# Minibinder substitutions against a Lewinellaceae sorting domain protein

Target sequence: MFTLLLSLILSTGAPAIELPNPDAEPLITRSVVYDDRIELTVANLEKERTLIRLLDYETEAVHFAQRIDDHNGYTIHLSLEKLPKGRYVISVQKGDTERQQIVKKTDVGIICSGWK

Starting binder sequence: MRLTVQETDDGWSARIRFPDEEPSRDEILEIFFKALYEYVEDEDEDVEFRLRKIEQRRDKNGDFYAYIYAERYPAQ

The two are predicted to dock like this:
Amino acid sequence: MFTLLLSLILSTGAPAIELPNPDAEPLITRSVVYDDRIELTVANLEKERTLIRLLDYETEAVHFAQRIDDHNGYTIHLSLEKLPKGRYVISVQKGDTERQQIVKKTDVGIICSGWK
Amino acid sequence: MRLTVQETDDGWSARIRFPDEEPSRDEILEIFFKALYEYVEDEDEDVEFRLRKIEQRRDKNGDFYAYIYAERYPAQ
């Protein structure tokens, strides 16, 4: 994350420099787990409307949804405490870009996939 | 005791909090692999693991933490 952000900073306003110029700034997502709660941080939102959802993996039922407007970064806490054991999906959608993470709640804790 | 597992690009990293006593290495690995096998079974993948690192720390409050890093071992 830090290296990617540094690359973005270095590419600003310097087209004559040999640095790579990425065509798209990626949607940045990061999860940190505390007990049955997930601290989700999203960044590089460019103040675009962003939809955060917690979905049931099997049924796609929406357990939580929050819309974010006029922010470049945002942190939200998702609680799985009252949810049954099973698989869930965290979905972050910024415009046409979406990233997802599978989260499995078990008897002993939480397992998170990579972001896709 | 509380377990967190995070899949990484190369495998899985994990943290286990032990509130009572310092855990043995065997206990740490048993907890980690039980959780990981349940997870990979749900994903219907035939995955082998290579244990890369196991580390124990005690924080300022006296809690014991174990940190595990395992790499995915690709099939030939």
């Amino acid at each position: 994350m830090f290296t990617l952000l540094l690359s973005l900073i270095l590419s600003t306003g310097a087209p004559a420099i040999e640095l790579p110029n990425p065509d798209a700034e990626p949607l940045i997502t990061r999860s940190v787990v505390y007990d049955d709660r997930i601290e989700l941080t999203v960044a590089n939102l460019e103040k675009e409307r962003t939809l955060i959802r917690l979905l049931d993996y099997e049924t796609e039922a929406v357990h939580f949804a929050q819309r974010i407007d006029d922010h470049n970064g945002y942190t939200i806490h998702l609680s799985l405490e009252k949810l049954p054991k099973g698989r869930y999906v965290i979905s972050v959608q910024k415009g046409d870009t979406e990233r997802q993470q599978i989260v499995k709640k078990t008897d002993v804790g939480i397992i998170c996939s990579g972001w896709k | 005791m509380r377990l967190t597992v995070q899949e990484t690009d190369d495998g899985w990293s994990a943290r286990i909090r032990f509130p009572d006593e310092e855990p043995s290495r065997d206990e740490i690995l048993e907890i980690f692999f039980k959780a990981l096998y349940e997870y990979v079974e749900d994903e219907d993948e035939d995955v082998e693991f290579r244990l890369r690192k196991i580390e124990q720390r005690r924080d300022k409050n006296g809690d014991f933490y174990a940190y595990i890093y395992a790499e995915r071992y690709p099939a030939q």

The target is a secretion system C-terminal sorting domain-containing protein from Lewinellaceae, possibly just one domain of it. The first strand of the 76-residue binder pairs with the target backbone at Val108, Ile110 and Cys112, while its first helix lies against target Arg87, Lys104 and Ile111.

All structures here are predicted, and every binding outcome is computed from them, not measured. Each trial modifies the reference, meaning the best design so far, and is compared with it.

## Trial 1: Glu7→Asp + Glu43→Leu

Binder Glu7, in the first strand, pairs its backbone with target Cys112 and rests on Ser113. Binder Glu43, in the helix, forms a salt bridge with target Arg87.

Predicted binding is much weaker, and the starting design remains the reference. The variant has no reliable placement on the target. Leucine cannot form the salt bridge and aspartate has less reach than glutamate, so either could be responsible.

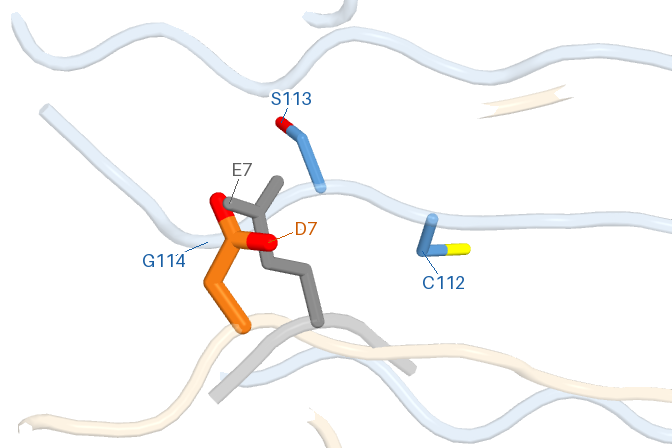
Glu7→Asp beside target Cys112, Ser113 and Gly114, with the old side chain gray, the new one orange and target residues blue. Each close-up shows one of several predicted models, with close polar atoms joined by dashes; the text counts only contacts that most of the models share.

## Trial 2: Ile28→Val

Binder Ile28 sits in the helix and makes no lasting contact with the target.

Predicted binding is essentially unchanged, so the reference stays. Valine does not engage the target either, which probably explains why removing a methyl group matters so little.

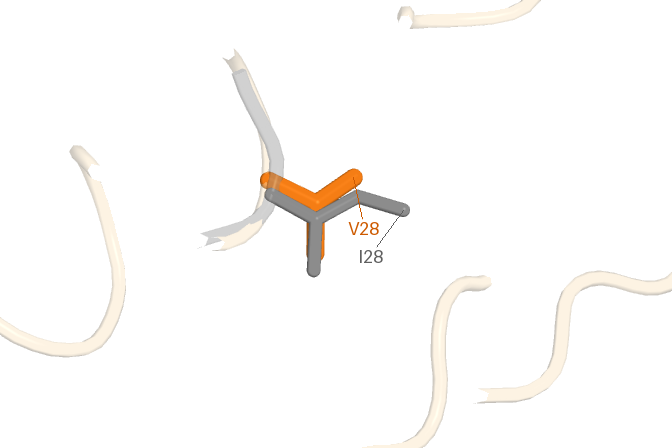
Ile28→Val, with no target residue near enough to draw.

## Trial 3: Leu3→Gln + Tyr39→Phe

Binder Leu3 makes backbone hydrogen bonds with target Val108 and Ile110, and its side chain meets Val108. In the helix, binder Tyr39 lies against target Lys104 and Ile111.

This variant is predicted to bind far more weakly and is dropped. Its position on the target is uncertain. Glutamine puts a polar group beside a hydrophobic residue and phenylalanine lacks the tyrosine hydroxyl, but their effects cannot be separated.

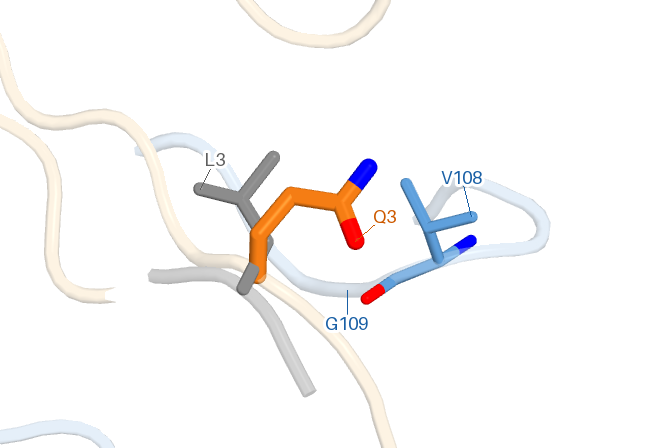
Leu3→Gln near target Val108 and Gly109, overlaid on the earlier design's pose.

## Trial 4: Glu38→Leu

Binder Glu38, in the helix, has a backbone hydrogen bond to target Lys104.

Predicted binding is much weaker, and leucine is not kept. No dependable complex emerges. Leucine could make the same backbone bond, so the loss more likely involves the side chain, perhaps its negative charge near the lysine.

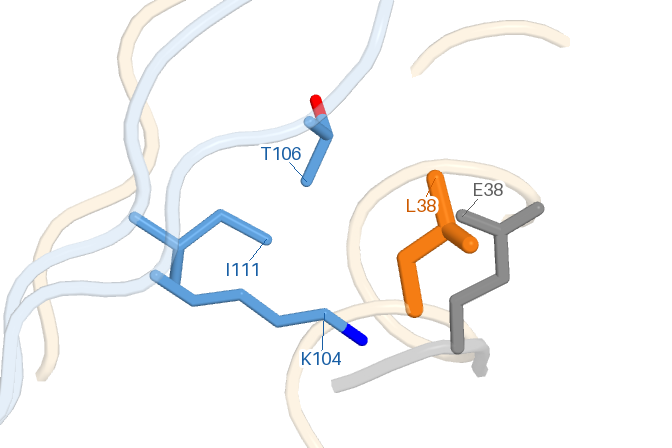
Glu38→Leu near target Lys104, Thr106 and Ile111, overlaid on the earlier design's pose.

## Trial 5: Glu38→Arg + Glu43→Val

Binder Glu38 bonds to target Lys104 through its backbone, and Glu43 pairs with target Arg87.

The result is far weaker predicted binding, leaving the reference as it is. The binder finds no settled orientation. Removing both acids and adding a positive charge plausibly makes the helix a poor match for this basic patch.

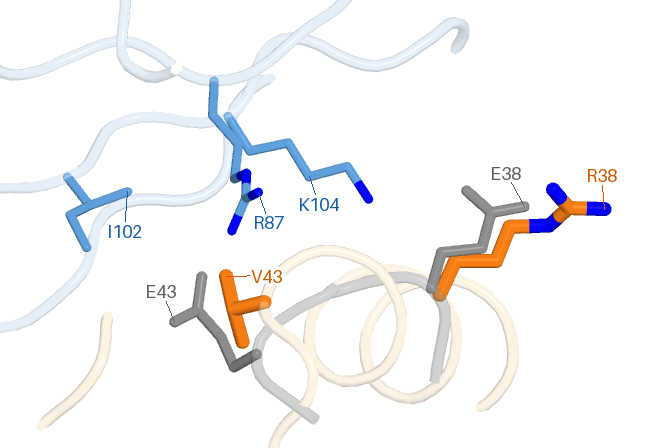
Glu38→Arg + Glu43→Val near target Arg87, Ile102 and Lys104, overlaid on the earlier design's pose.

## Trial 6: Asp42→Glu

Binder Asp42, in the helix, forms a salt bridge with target Lys104. It also lies against target Arg87 and bonds to it through the backbone.

The variant is predicted to bind more tightly and becomes the reference. Glu42 forms salt bridges with both Arg87 and Lys104, probably because the extra methylene brings the same charge within reach of each. Elsewhere, binder Trp12 gains contact with target Ile111, while binder Gln6 loses a hydrogen bond to the backbone of target Ser113.

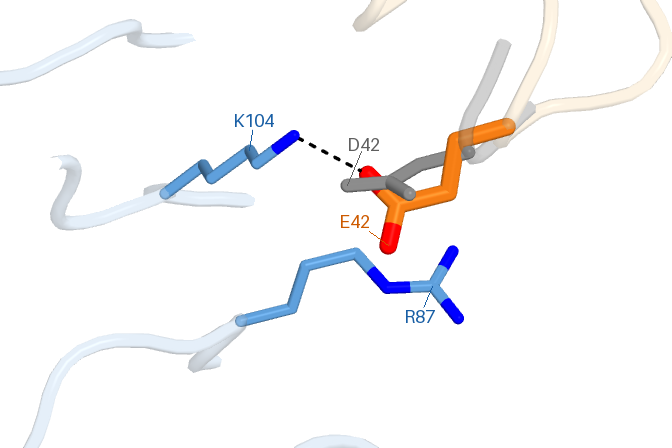
Asp42→Glu with target Arg87 and Lys104.

## Trial 7: Leu3→Tyr + Arg17→Tyr + Tyr39→Thr

Binder Leu3 pairs with the target strand and touches Val108, and binder Tyr39 covers target Lys104 and Ile111. Binder Arg17, in the second strand, initially formed a salt bridge with target Asp35 but has no persistent contact in this reference.

Predicted binding is much weaker, and all three substitutions are discarded. The complex cannot be modelled with confidence. Crowding at position 3 and loss of the ring at 39 are both possible causes.

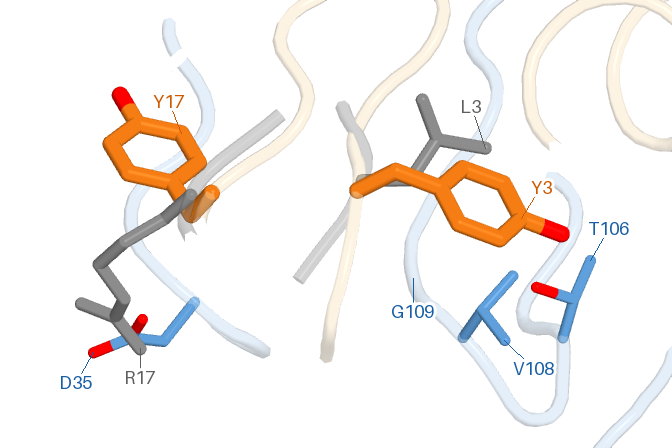
Leu3→Tyr + Arg17→Tyr near target Asp35, Thr106, Val108 and Gly109, overlaid on the earlier design's pose.

## Trial 8: Thr4→Ile

Binder Thr4, in the first strand, rests against target Val33.

Predicted binding is stronger, and Ile4 is carried forward. It meets the same valine, and binder Glu43 gains a hydrogen bond to target Tyr57. Isoleucine keeps the β-branching that suits a strand while replacing a hydroxyl with hydrocarbon, likely a better match for Val33.

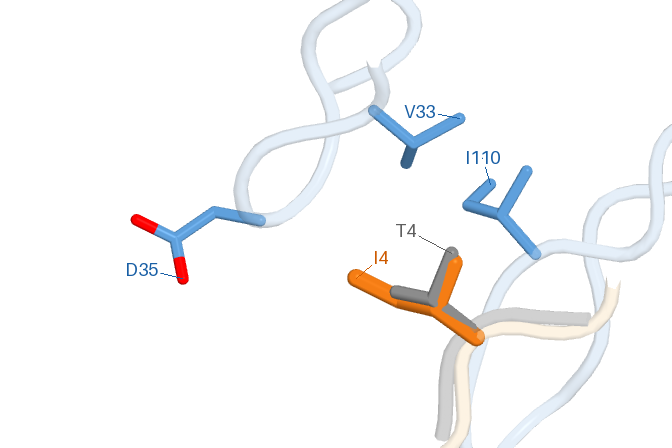
Thr4→Ile with target Val33, Asp35 and Ile110.

## Trial 9: Leu3→Met + Glu38→Ile + Glu42→Gly

Binder Leu3 pairs with the target strand at Val108 and Ile110. Binder Glu38 now only grazes target Lys104, whereas Glu42 bridges Arg87 and Lys104.

The combination is predicted to bind far more weakly, so the reference holds. No trustworthy pose results. Glycine cannot make the salt bridges and tends to destabilize helices, though the other substitutions may contribute too.

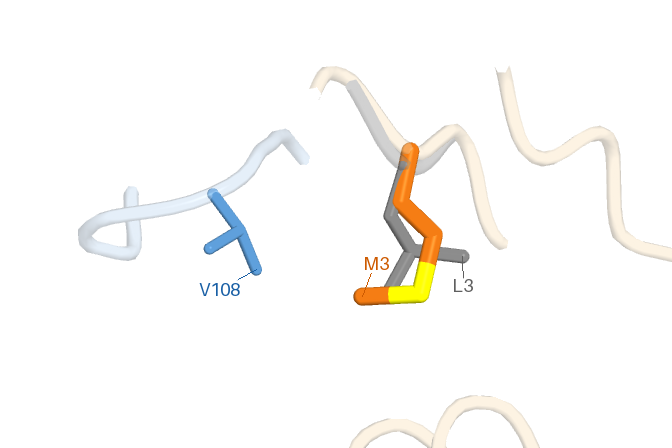
Leu3→Met near target Val108, overlaid on the earlier design's pose.

## Trial 10: Tyr39→His

In the reference, binder Tyr39 lies across target Ile102, Lys104 and Ile111.

With histidine, predicted binding is much weaker, and tyrosine stays. The binder's placement becomes uncertain. A smaller, more polar ring probably covers the isoleucines and the lysine's hydrocarbon stem less well.

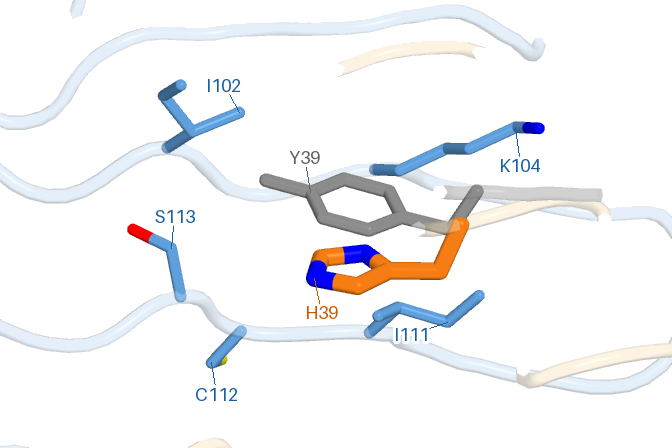
Tyr39→His near target Ile102, Lys104, Ile111, Cys112 and Ser113, overlaid on the earlier design's pose.

## Trial 11: Tyr39→Met

The starting point is again binder Tyr39 against target Ile102, Lys104 and Ile111.

The methionine variant is predicted to bind much more weakly and is set aside. Met39 reaches only Ile111. Binder Trp12 loses Ile111, and Glu43 loses target Tyr57 and Arg87, although binder Glu38 gains a salt bridge with Lys104. Hydrophobicity alone seems insufficient, and the broad tyrosine ring may help seat the whole helix.

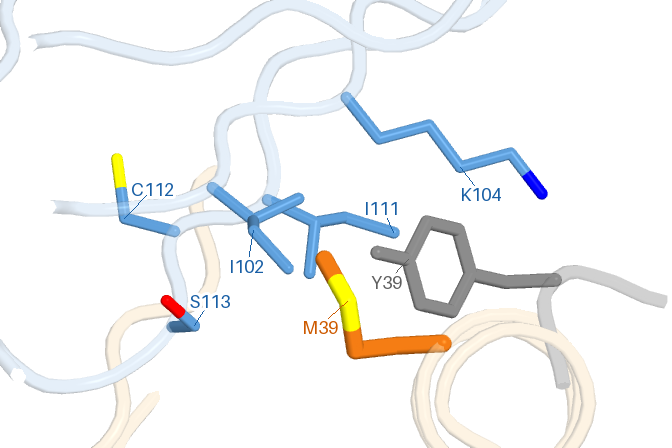
Tyr39→Met with target Ile102, Lys104, Ile111, Cys112 and Ser113.

## Trial 12: Val5→Leu + Glu43→Arg + Arg57→Glu

Binder Val5 pairs its backbone with target Ile110 and Cys112 and touches Ile111. Binder Glu43 engages target Tyr57 and Arg87, while the binder's own Arg57, in its third strand, has no regular target contact.

Predicted binding is weaker, and the reference is retained. Leu5 keeps the valine's contacts and Glu57 gains none. Arg43 gives up the glutamate's partners and sits near the like charge of target Lys116, and binder Tyr39 loses target Ile102. The charge reversal at 43 is the likeliest cause, though it is not tested alone.

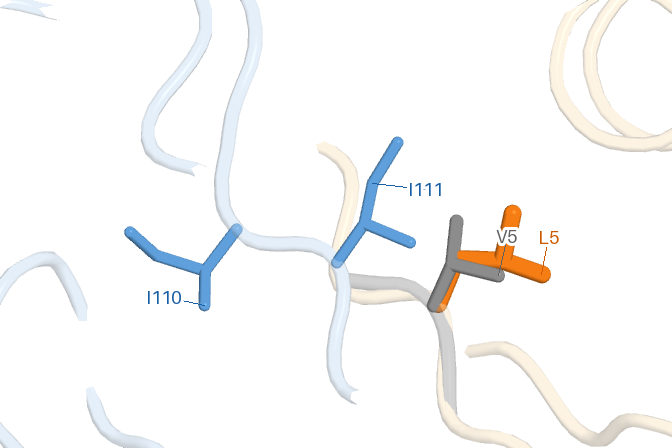
Val5→Leu with target Ile110 and Ile111.

## Trial 13: Gln6→Met + Ala35→Tyr

Binder Gln6, in the first strand, now hydrogen-bonds to the backbone of target Ser31. Binder Ala35, in the helix, just brushes target Ile111.

This pair is predicted to bind more tightly and gives the new reference. Met6 trades the hydrogen bond for packing against target Cys112. Tyr35 reaches target Thr106 and Val108 and hydrogen-bonds to Asp107, apparently filling space that alanine leaves open. Either substitution, or both, could account for the gain.

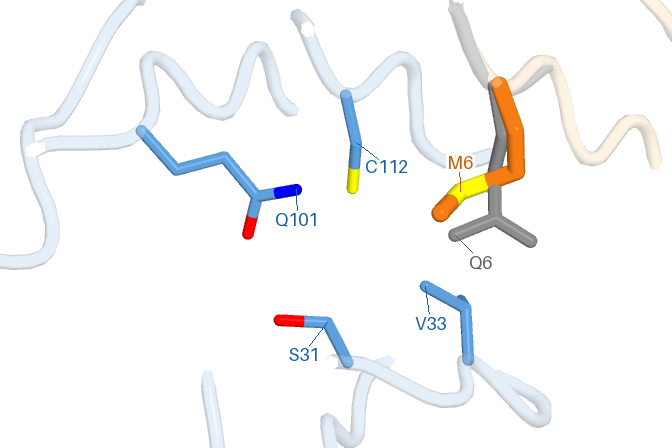
Gln6→Met with target Ser31, Val33, Gln101 and Cys112.

## Trial 14: Glu38→Tyr

Binder Glu38 makes only slight contact with target Lys104.

Predicted binding is far weaker, so glutamate stays. Tyr38 lies against Lys104 and hydrogen-bonds to it, and binder Tyr39 picks up target Ser113. However, binder Trp12, Tyr35 and Tyr39 lose target Ile111, Thr106 and Ile102, respectively. The ring may shift the helix, and, as with leucine here, the lost negative charge may matter.

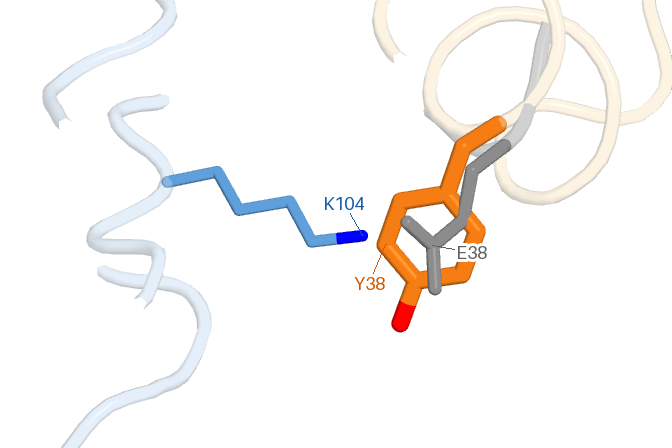
Glu38→Tyr with target Lys104.

## Trial 15: Val5→Ile + Glu27→Arg + Ile28→Val

Binder Val5 pairs with target Ile110 and Cys112 and touches Ile111. Binder Glu27 and Ile28, in the helix, have no sustained target contact.

Predicted binding is stronger, and all three substitutions enter the reference. Ile5 keeps the same partners, and Arg27 and Val28 remain uninvolved, so the contacts do not explain the gain. Ile28→Val alone was neutral earlier, which tentatively points to fuller packing by Ile5 or an indirect effect of Arg27.

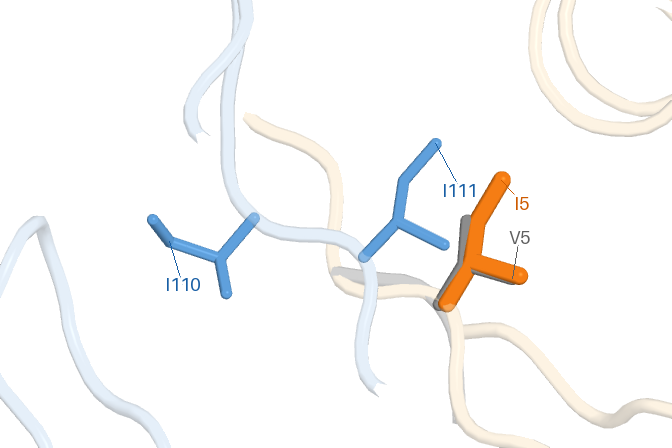
Val5→Ile with target Ile110 and Ile111.

## Trial 16: Trp12→Phe + Tyr39→Ile

Binder Trp12, in the second strand, touches target Ile111. Binder Tyr39 shares that isoleucine and also covers Ile102 and Lys104.

The variant is predicted to bind much more weakly and is not adopted. Phe12 loses steady contact, and Ile39 retains only Ile111. Binder Glu43 loses target Tyr57 and Arg87, and binder Tyr35 loses its bond to Asp107, while Glu38 gains a salt bridge with Lys104. The resemblance to Tyr39→Met suggests that position 39 is at least partly responsible.

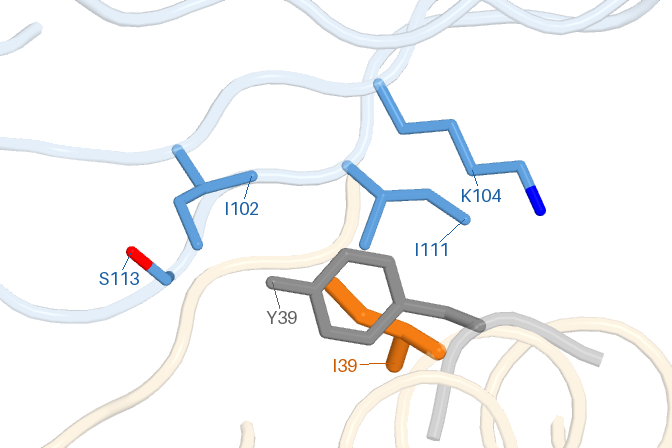
Tyr39→Ile with target Ile102, Lys104, Ile111 and Ser113.

## Trial 17: Glu7→His

Binder Glu7 pairs with target Cys112, lies along Ser113 and Gly114, and hydrogen-bonds to the Gly114 backbone.

Predicted binding is much weaker, and the reference is unchanged. His7 keeps the pairing and packing but lacks the Gly114 bond. Binder Trp12 also loses target Ile111, and Tyr35 loses Thr106 and Asp107. Glutamate's reach and carboxylate may anchor this end of the strand, which would also fit the earlier aspartate variant.

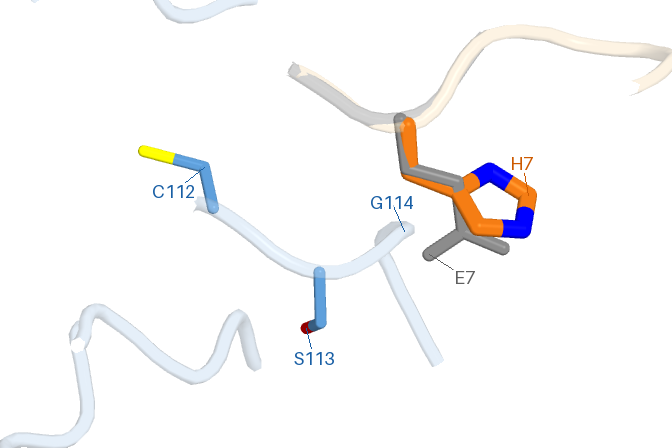
Glu7→His with target Cys112, Ser113 and Gly114, the old binder overlaid on the new pose.

## Final design

The best design comes from trial 15 and carries Thr4→Ile + Val5→Ile + Gln6→Met + Glu27→Arg + Ile28→Val + Ala35→Tyr + Asp42→Glu. It is predicted to bind far more tightly than the starting design, with a confidently modelled interface.

Final binder sequence: MRLIIMETDDGWSARIRFPDEEPSRDRVLEIFFKYLYEYVEEEDEDVEFRLRKIEQRRDKNGDFYAYIYAERYPAQ

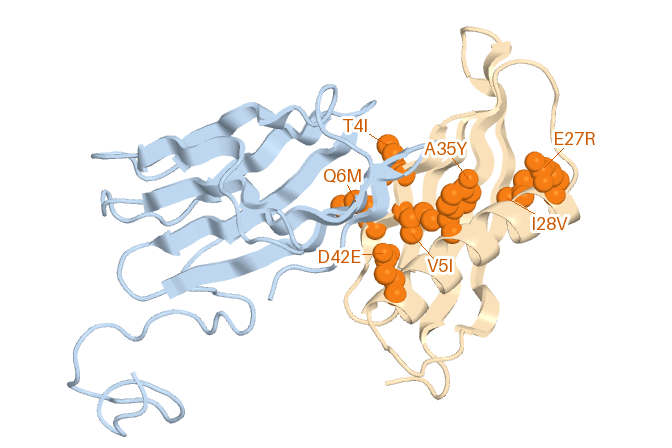
The final complex, with the target pale blue, the binder pale orange and side chains that differ from the start as orange spheres.

## What the target wants from a binder

The predictions favor an edge strand whose positions 3, 5 and 7 pair with target Val108, Ile110 and Cys112. Its side chains are mainly hydrophobic: Leu3 against Val108, Ile4 against Val33, Ile5 against Ile111, and Met6 against Val33 and Cys112. At its ends, binder Arg2 pairs with target Asp36 and Glu7 bonds to the Gly114 backbone.

Beside the strand, the favored design uses large aromatics. Binder Tyr39 covers target Ile102, Lys104 and Ile111, with Trp12 also on Ile111 and Tyr35 reaching Thr106, Asp107 and Val108. The target's Arg87 and Lys104 are best matched by acids on the helix, with glutamate preferred over aspartate at 42 and retained at 38 and 43.

The predictions argue against replacing Tyr39 or Glu7, and against removing or reversing the helix acids, even the lightly contacting Glu38. Keeping Leu3, Trp12 and Glu43 is less firmly supported, since each is only ever changed alongside other residues.